Researcher: A glutamine, set among acidic and hydrophobic residues on a helix, marks this site on PqqD, coenzyme PQQ synthesis protein D from Bacteroidaceae.

The target sequence is MYRVKPGYTLEDIAGQKVLMAPAIGTVDYTKMLVLSESAALVVNCLREKALSFDELVRVLLEEYEIDEATVSGELAVLLEQLDDLKILL

The starting nanobody is QVQLVESGGGLVQAGGSLRLSCAASGYTDSIYSMGWYRQAPGKERELVAGINRDSGRTYYADSVKGRFTISRDNAKNTVYLQMNSLKPEDTAVYYCAAVGRYIIGARYWGQGTQVTVSS

Modelled complex:
């Protein structure tokens, strides 16, 4: 199960999806992250509730009409990236 | 900002081997992972193999497990795909791809290299 830490917000700035880290004391703007459209979809789902890998694959297959092996590989890399940045619970 | 150049494609007999190379240049510090996709005529693009540049963790499509091996040379910003026991169904254009660090989920593509496996 995957879930985004509380306090992250997703903003649409100048046509780009930007993930904002929660403020802890003074705001640290170095924690602003630009997301691709598919990454923003994943992050938005995981901001609302915990989902499994297979549930996320299903979401992406429904939205993007690409083959399952490609979605699975790209999602795994995306989730690893988010975990490395400490965005996931 | 990142350019990917594939090489090593060509014509090979079934059961043979090829080694593909993908050299990254430009803003290579922005690369999180690299890998290979392929697209045969009339088919969708599919993931073949991937490798994380820092950890070395690898991923393989089921159709190539045990036959293909991805590896890296971080000093040269290059990844390799060793393709053994090639089958006619491996015939495709092979694309190098890289996943970016700074725009999360962004992917860069090479121009592709043709691999043709004859029976």
């Amino acid at each position: 199960m995957y879930r985004v830490k509380p306090g992250y917000t997703l903003e649409d700035i100048a046509g780009q999806k930007v993930l904002m880290a929660p403020a802890i004391g003074t705001v640290d703007y170095t924690k602003m992250l630009v997301l691709s459209e598919s990454a923003a979809l994943v992050v938005n789902c995981l901001r609302e509730k915990a989902l499994s890998f297979d549930e996320l694959v299903r979401v992406l297959l429904e939205e993007y009409e690409i083959d399952e092996a490609t979605v699975s590989g790209e999602l795994a890399v995306l989730l690893e990236q988010l975990d490395d940045l400490k965005i996931l619970l | 900002q990142v350019q990917l150049v594939e090489s090593g494609g060509g014509l090979v007999q079934a059961g043979g081997s090829l080694r593909l190379s993908c050299a990254a240049s430009g803003y290579t510090d922005s690369i999180y992972s690299m890998g290979w996709y392929r697209q045969a005529p009339g088919k969708e693009r599919e993931l073949v193999a991937g490798i994380n540049r820092d950890s070395g963790r690898t991923y393989y499509a089921d159709s190539v497990k045990g036959r293909f091996t991805i590896s890296r040379d971080n000093a040269k910003n290059t990844v390799y795909l060793q393709m053994n026991s090639l089958k006619p169904e491996d015939t495709a254009v092979y694309y190098c791809a890289a996943v970016g660090r700074y725009i999360i989920g962004a992917r860069y593509w090479g121009q592709g290299t043709q691999v043709t496996v004859s029976s």

Modeller: That is target Q81, and the site extends to the strand around V34. All structures and binding effects here come from prediction, not laboratory testing. Numbering is sequential along each chain, with no antibody scheme. Replacements are in the binder, the residues they contact are the target's, and the template is the best design so far.

Researcher: In CDR3, I103 rests on V34 and R107 forms a salt bridge with E74. What does I103N+R107K do to affinity?

Modeller: It raises predicted affinity, so this becomes the template. N103 still rests on V34 and K107 keeps the bridge. These similar contacts don't explain the gain.

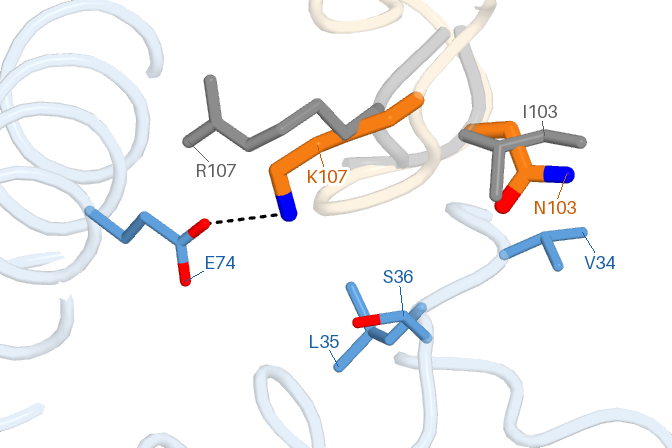
I103N+R107K near target V34 and E74, with old side chains gray, new ones orange and target residues blue. Each close-up shows one of several predicted models, with close polar atoms joined by dashes; the text goes by what most predictions agree on, which may be fewer bonds.

Researcher: A106 only grazes S36. Does A106N hold on as well as the template?

Modeller: Even better, in the prediction, and it carries forward. N106 packs on S36, while binder Y102 gains backbone hydrogen bonding with V34 and packing on L33 and L85. The larger polar side chain may help seat CDR3 along the strand.

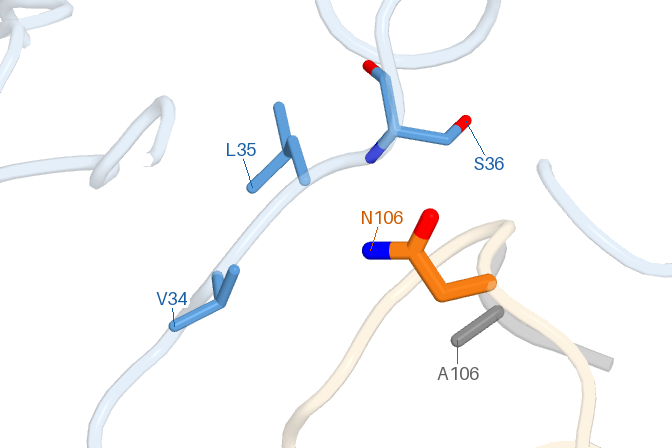
A106N beside target V34, L35 and S36.

Researcher: The backbone of R101 hydrogen-bonds to Q81. Does R101N improve binding?

Modeller: No, predicted binding declines sharply. N101 merely brushes L33 and Q81, the hydrogen bond goes, and binder Y102 leaves L85. Arginine may support the loop's shape.

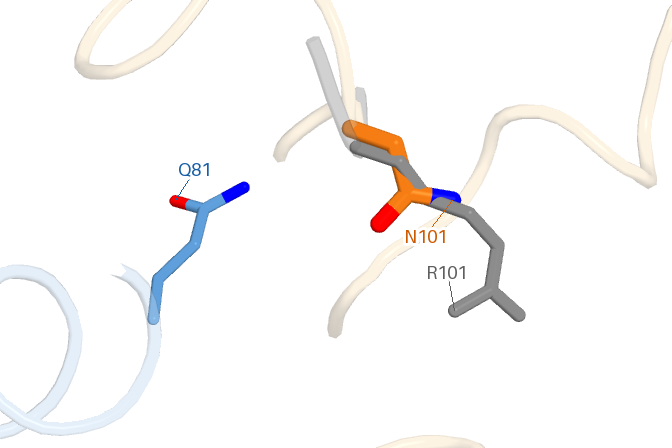
R101N beside target Q81.

Researcher: Y32 in CDR1 lies against E80, Q81 and D84, hydrogen-bonding to the latter two. Y102 pairs with V34's backbone and touches K31, L33 and L85. Is Y32R+Y102K worse than the template?

Modeller: Yes, it is predicted to be far worse, with no reliable binding arrangement. Flexible, charged side chains may be poor substitutes for aromatic packing, though either replacement could be responsible.

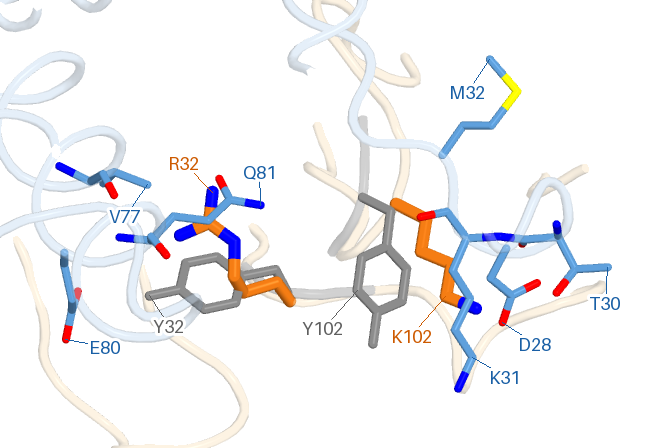
Y32R+Y102K laid onto the template's pose, near target K31, M32, E80 and Q81.

Researcher: G100 hydrogen-bonds to Q81 through its backbone. I104 pairs with the backbone of V34 and S36 and packs against L33, L35, Q81, L82 and L85. Does G100F+I104A undermine the template?

Modeller: No, the prediction improves, giving a new template. The backbone bonds survive, although A104 packs only on L33. A smaller side chain might ease strand pairing, or phenylalanine might stiffen the loop.

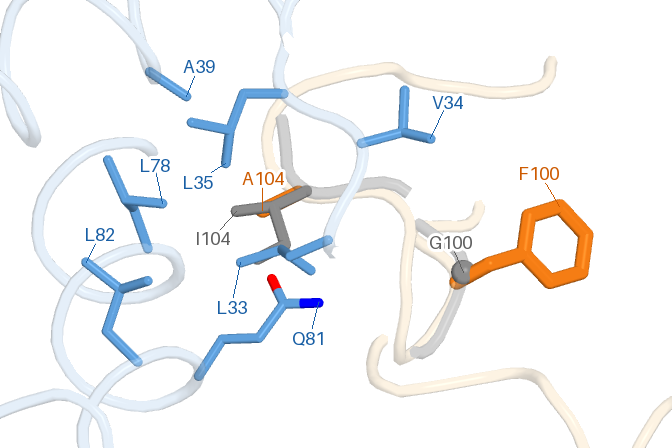
G100F+I104A with target L33, V34, L35, Q81 and L82.

Researcher: S33 in CDR1 skims V77, S55 in CDR2 skims E80, and K107 bridges to E74. Where does S33W+S55H+K107R stand?

Modeller: Ahead in predicted binding, and it becomes the template. W33 covers V77, H55 packs and hydrogen-bonds with D84, and R107 adds packing to its E74 bridge. Together these plausibly outweigh binder Y59 losing A76, V77 and E80 as it shifts to G73.

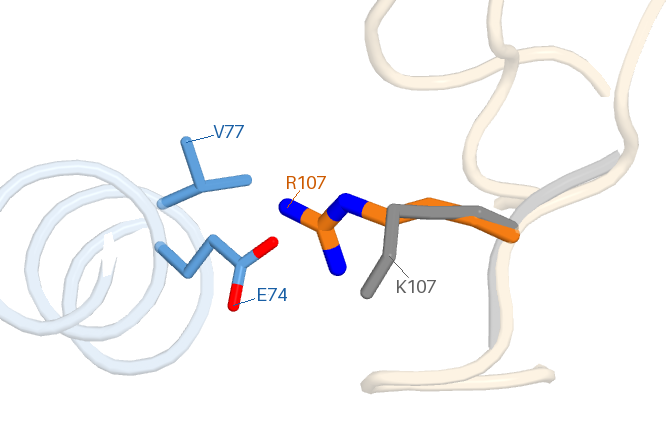
K107R with target E74 and V77.

Researcher: Y32 bonds to D84 and the backbone of E80 and Q81. Y102 and A104 pair with the strand, touching L85 and L33 respectively. What does Y32N+Y102F+A104M do to affinity?

Modeller: It lowers predicted affinity greatly, leaving no dependable pose. Asparagine may lack tyrosine's reach, or methionine may crowd the strand, but the replacements can't be separated.

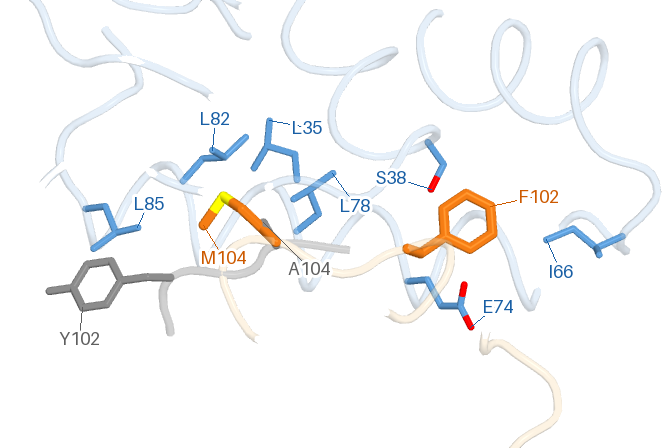
Y102F+A104M with target L35, L78, L82 and L85.

Researcher: V99 hardly reaches Q81, F100 bonds to it through the backbone, and N106 sits on S36. Does V99S+F100L+N106T hold on as well?

Modeller: No, it is expected to hold less well. S99 and L100 behave like their predecessors, but T106 only grazes S36, and binder framework residue L47 stops packing on T70. The looser contacts may contribute.

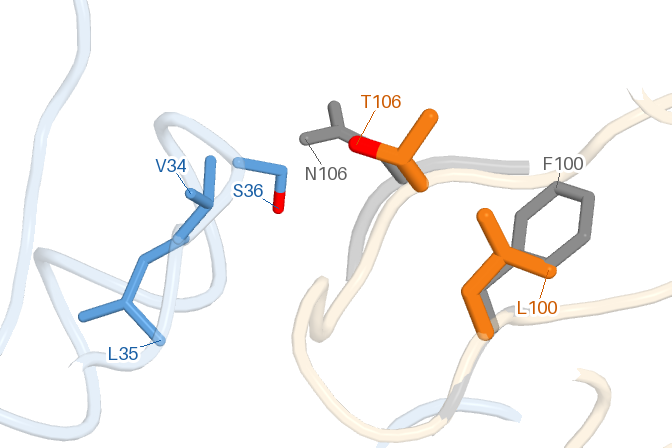
F100L+N106T with target V34, L35 and S36.

Researcher: N52 in CDR2 hydrogen-bonds to E80. Does N52D improve binding?

Modeller: No, predicted binding is on a par, so the template stays. D52 puts a negative charge near E80 and binder H55 loses its D84 bond, but a new salt bridge from binder R57 to D84 may compensate.

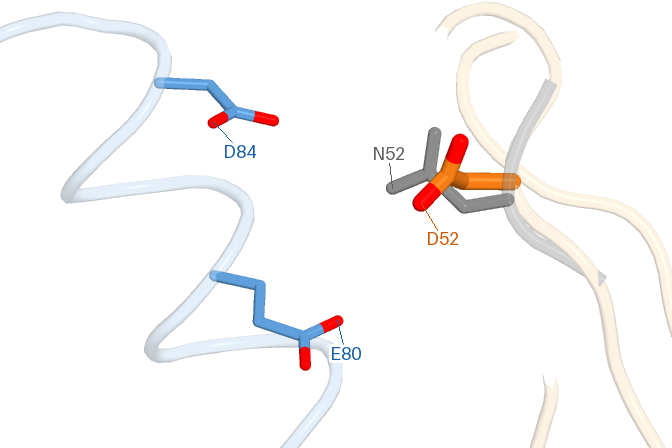
N52D near target E80 and D84.

Researcher: N103 lies on V34, and G105 lightly touches S36, A39 and Q81. Is N103V+G105S worse?

Modeller: Yes, much worse in the prediction. V103 keeps the V34 contact, while S105 packs on S36 and binder N106 loses it. Position 105 may have little room for a side chain.

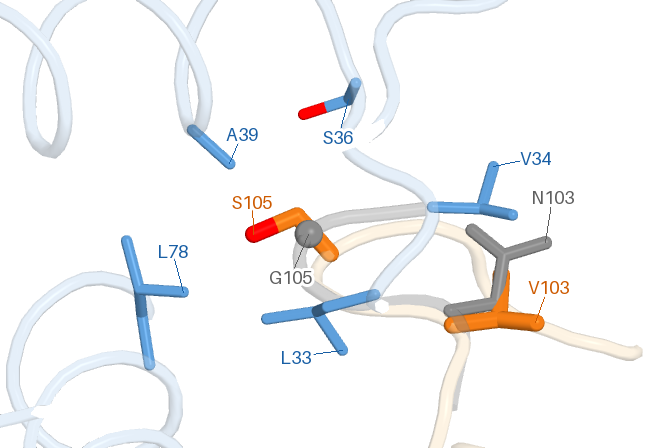
N103V+G105S with target V34, S36 and A39.

Researcher: N52 bonds to E80, and Y59, also in CDR2, rests on G73. Does N52Y+Y59W undermine the template?

Modeller: No, it keeps pace in the prediction, and the template is retained. Y52 keeps the bond and packs on V77 and E80, while W59 stays on G73. Losing binder H55's bond to D84 may offset the extra packing.

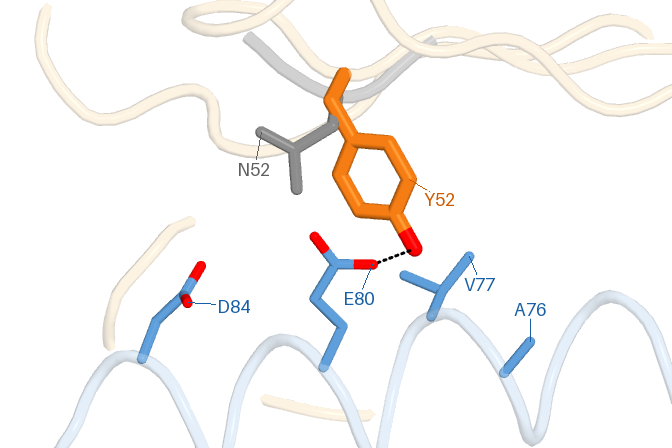
N52Y with target V77, E80 and D84.

Researcher: R107 packs against E74 and pairs with its charge. Where does R107G stand?

Modeller: Far behind in predicted binding. G107 makes no lasting contact. This lone replacement suggests that the salt bridge matters greatly, though glycine could also loosen the loop.

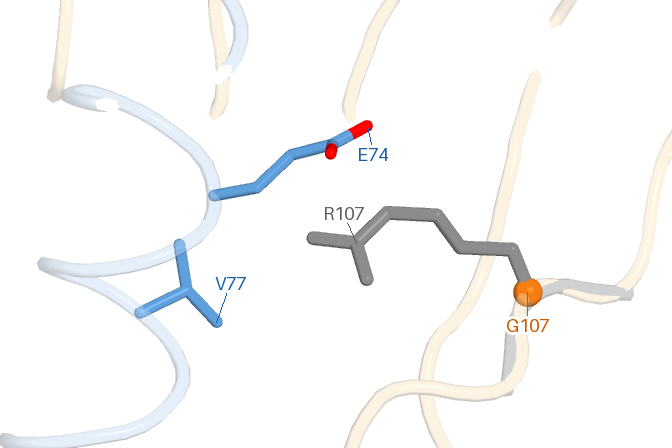
R107G near target E74 and V77.

Researcher: F100 meets Q81 only through its backbone. What does F100M do to affinity?

Modeller: Predicted affinity is about unchanged, so F100 stays. M100 makes the same bond, suggesting that the aromatic ring is dispensable.

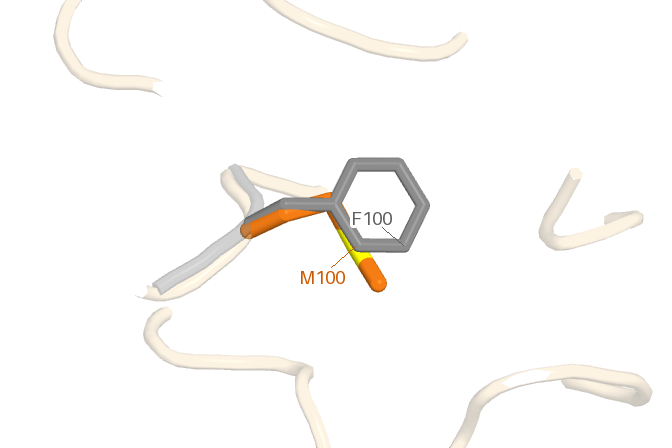
F100M, with no target residue close enough to be drawn.

Researcher: R101's backbone bonds to Q81, while A104 pairs with the strand and touches L33. Does R101T+A104V hold on as well?

Modeller: No, its predicted hold is far weaker. Those backbone bonds persist, and V104 packs against L35, L78, Q81 and L82, so the local contacts don't explain the drop. Losing arginine is a suspect, given R101N, but valine may contribute.

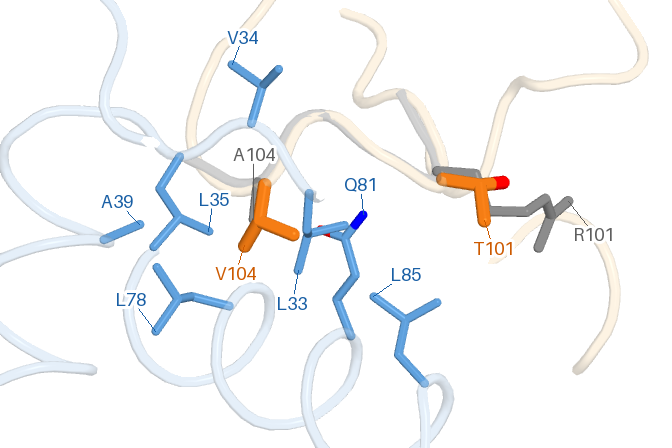
R101T+A104V with target L33, L35, L78 and Q81.

Researcher: R57 in CDR2 brushes E80, N103 rests on V34, and G105 skims S36, A39 and Q81. Does R57N+N103F+G105D improve binding?

Modeller: No, predicted binding falls steeply. N57 hydrogen-bonds to E80, F103 stays on V34, and D105 bonds to S36 and S38. However, D105 also brings negative charge near E74, so repulsion or crowding may outweigh the new bonds.

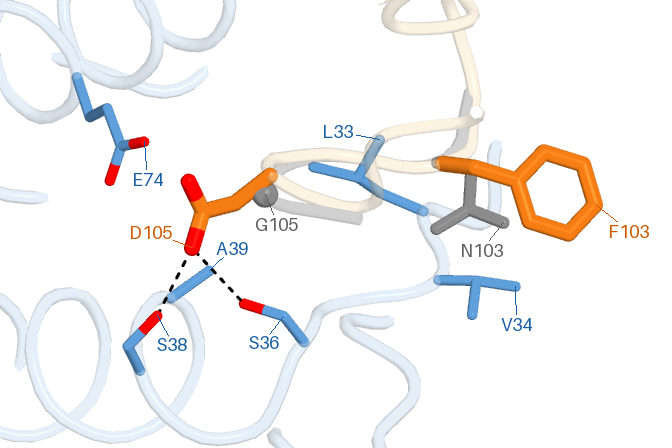
N103F+G105D with target V34, S36, S38 and E74.

Researcher: Y32 bonds to E80, Q81 and D84, G105 lies close to S36, and R107 bridges to E74. Is Y32M+G105N+R107V worse?

Modeller: Yes, far worse by prediction, and no convincing pose emerges. Valine cannot form the salt bridge, methionine lacks tyrosine's hydroxyl, and asparagine adds bulk. Any of these could contribute.

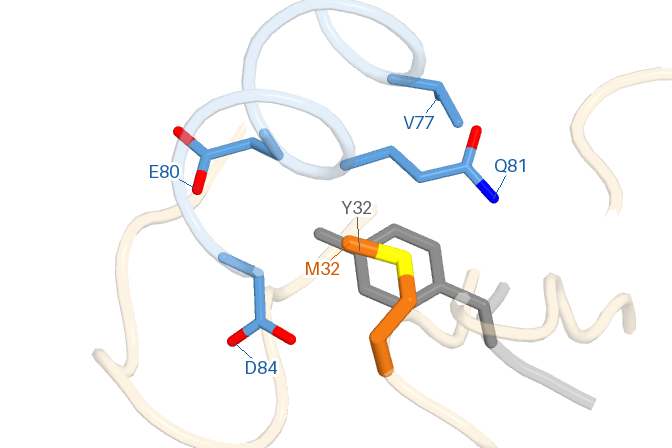
Y32M with target V77, E80, Q81 and D84.

Researcher: V99 grazes Q81 and N106 packs on S36. Does V99P+N106S undermine the template?

Modeller: Yes, predicted binding weakens. P99 reaches V77, but S106 has no stable contact, and binder Y32 loses its hydrogen bonds to E80, Q81 and D84. Proline may reshape the loop, or serine may be too short.

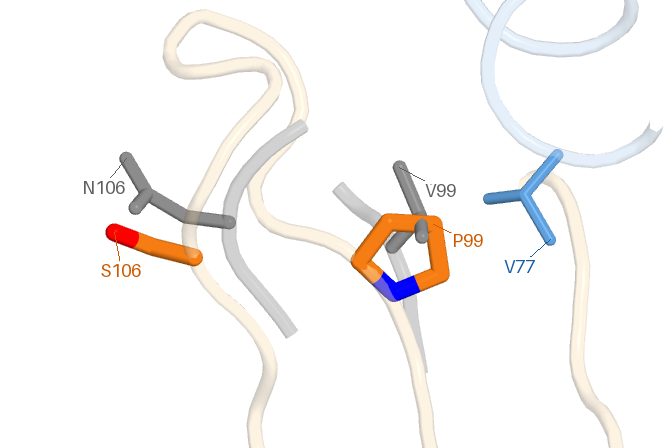
V99P+N106S near target V77, with the old binder laid onto the new pose.

Researcher: Which design is best overall, and what does this target want?

Modeller: The best carries S33W+S55H+G100F+I103N+I104A+A106N, with R107 restored. Its modelled interface is confident, and its predicted binding is far better than at the start.

Its sequence is QVQLVESGGGLVQAGGSLRLSCAASGYTDSIYWMGWYRQAPGKERELVAGINRDHGRTYYADSVKGRFTISRDNAKNTVYLQMNSLKPEDTAVYYCAAVFRYNAGNRYWGQGTQVTVSS

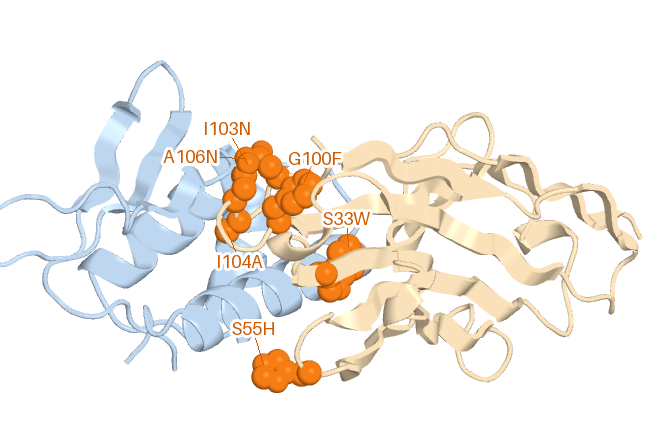
The whole final complex, with the target pale blue, the binder pale orange and side chains that differ from the start as orange spheres.

Modeller: The predictions favor a CDR3 whose backbone pairs with target V34 and S36 through binder Y102 and A104. They also favor arginine at 101, asparagine at 106 against target S36, and a positive side chain at 107 facing target E74. Tyrosine at 32, reaching target Q81 and D84, and glycine at 105 look worth keeping, although both are replaced only in combinations.

Binder W33 on target V77 and binder H55 on target D84 belong to a favorable set, while framework Y37 and L47 meet target E74 and T70. Positions 52 and 100 tolerate some variety. The predictions argue against shortening R101, removing the charge at 107, or adding bulk at 105, especially an acid near target E74. Extra contacts alone do not ensure better predicted binding.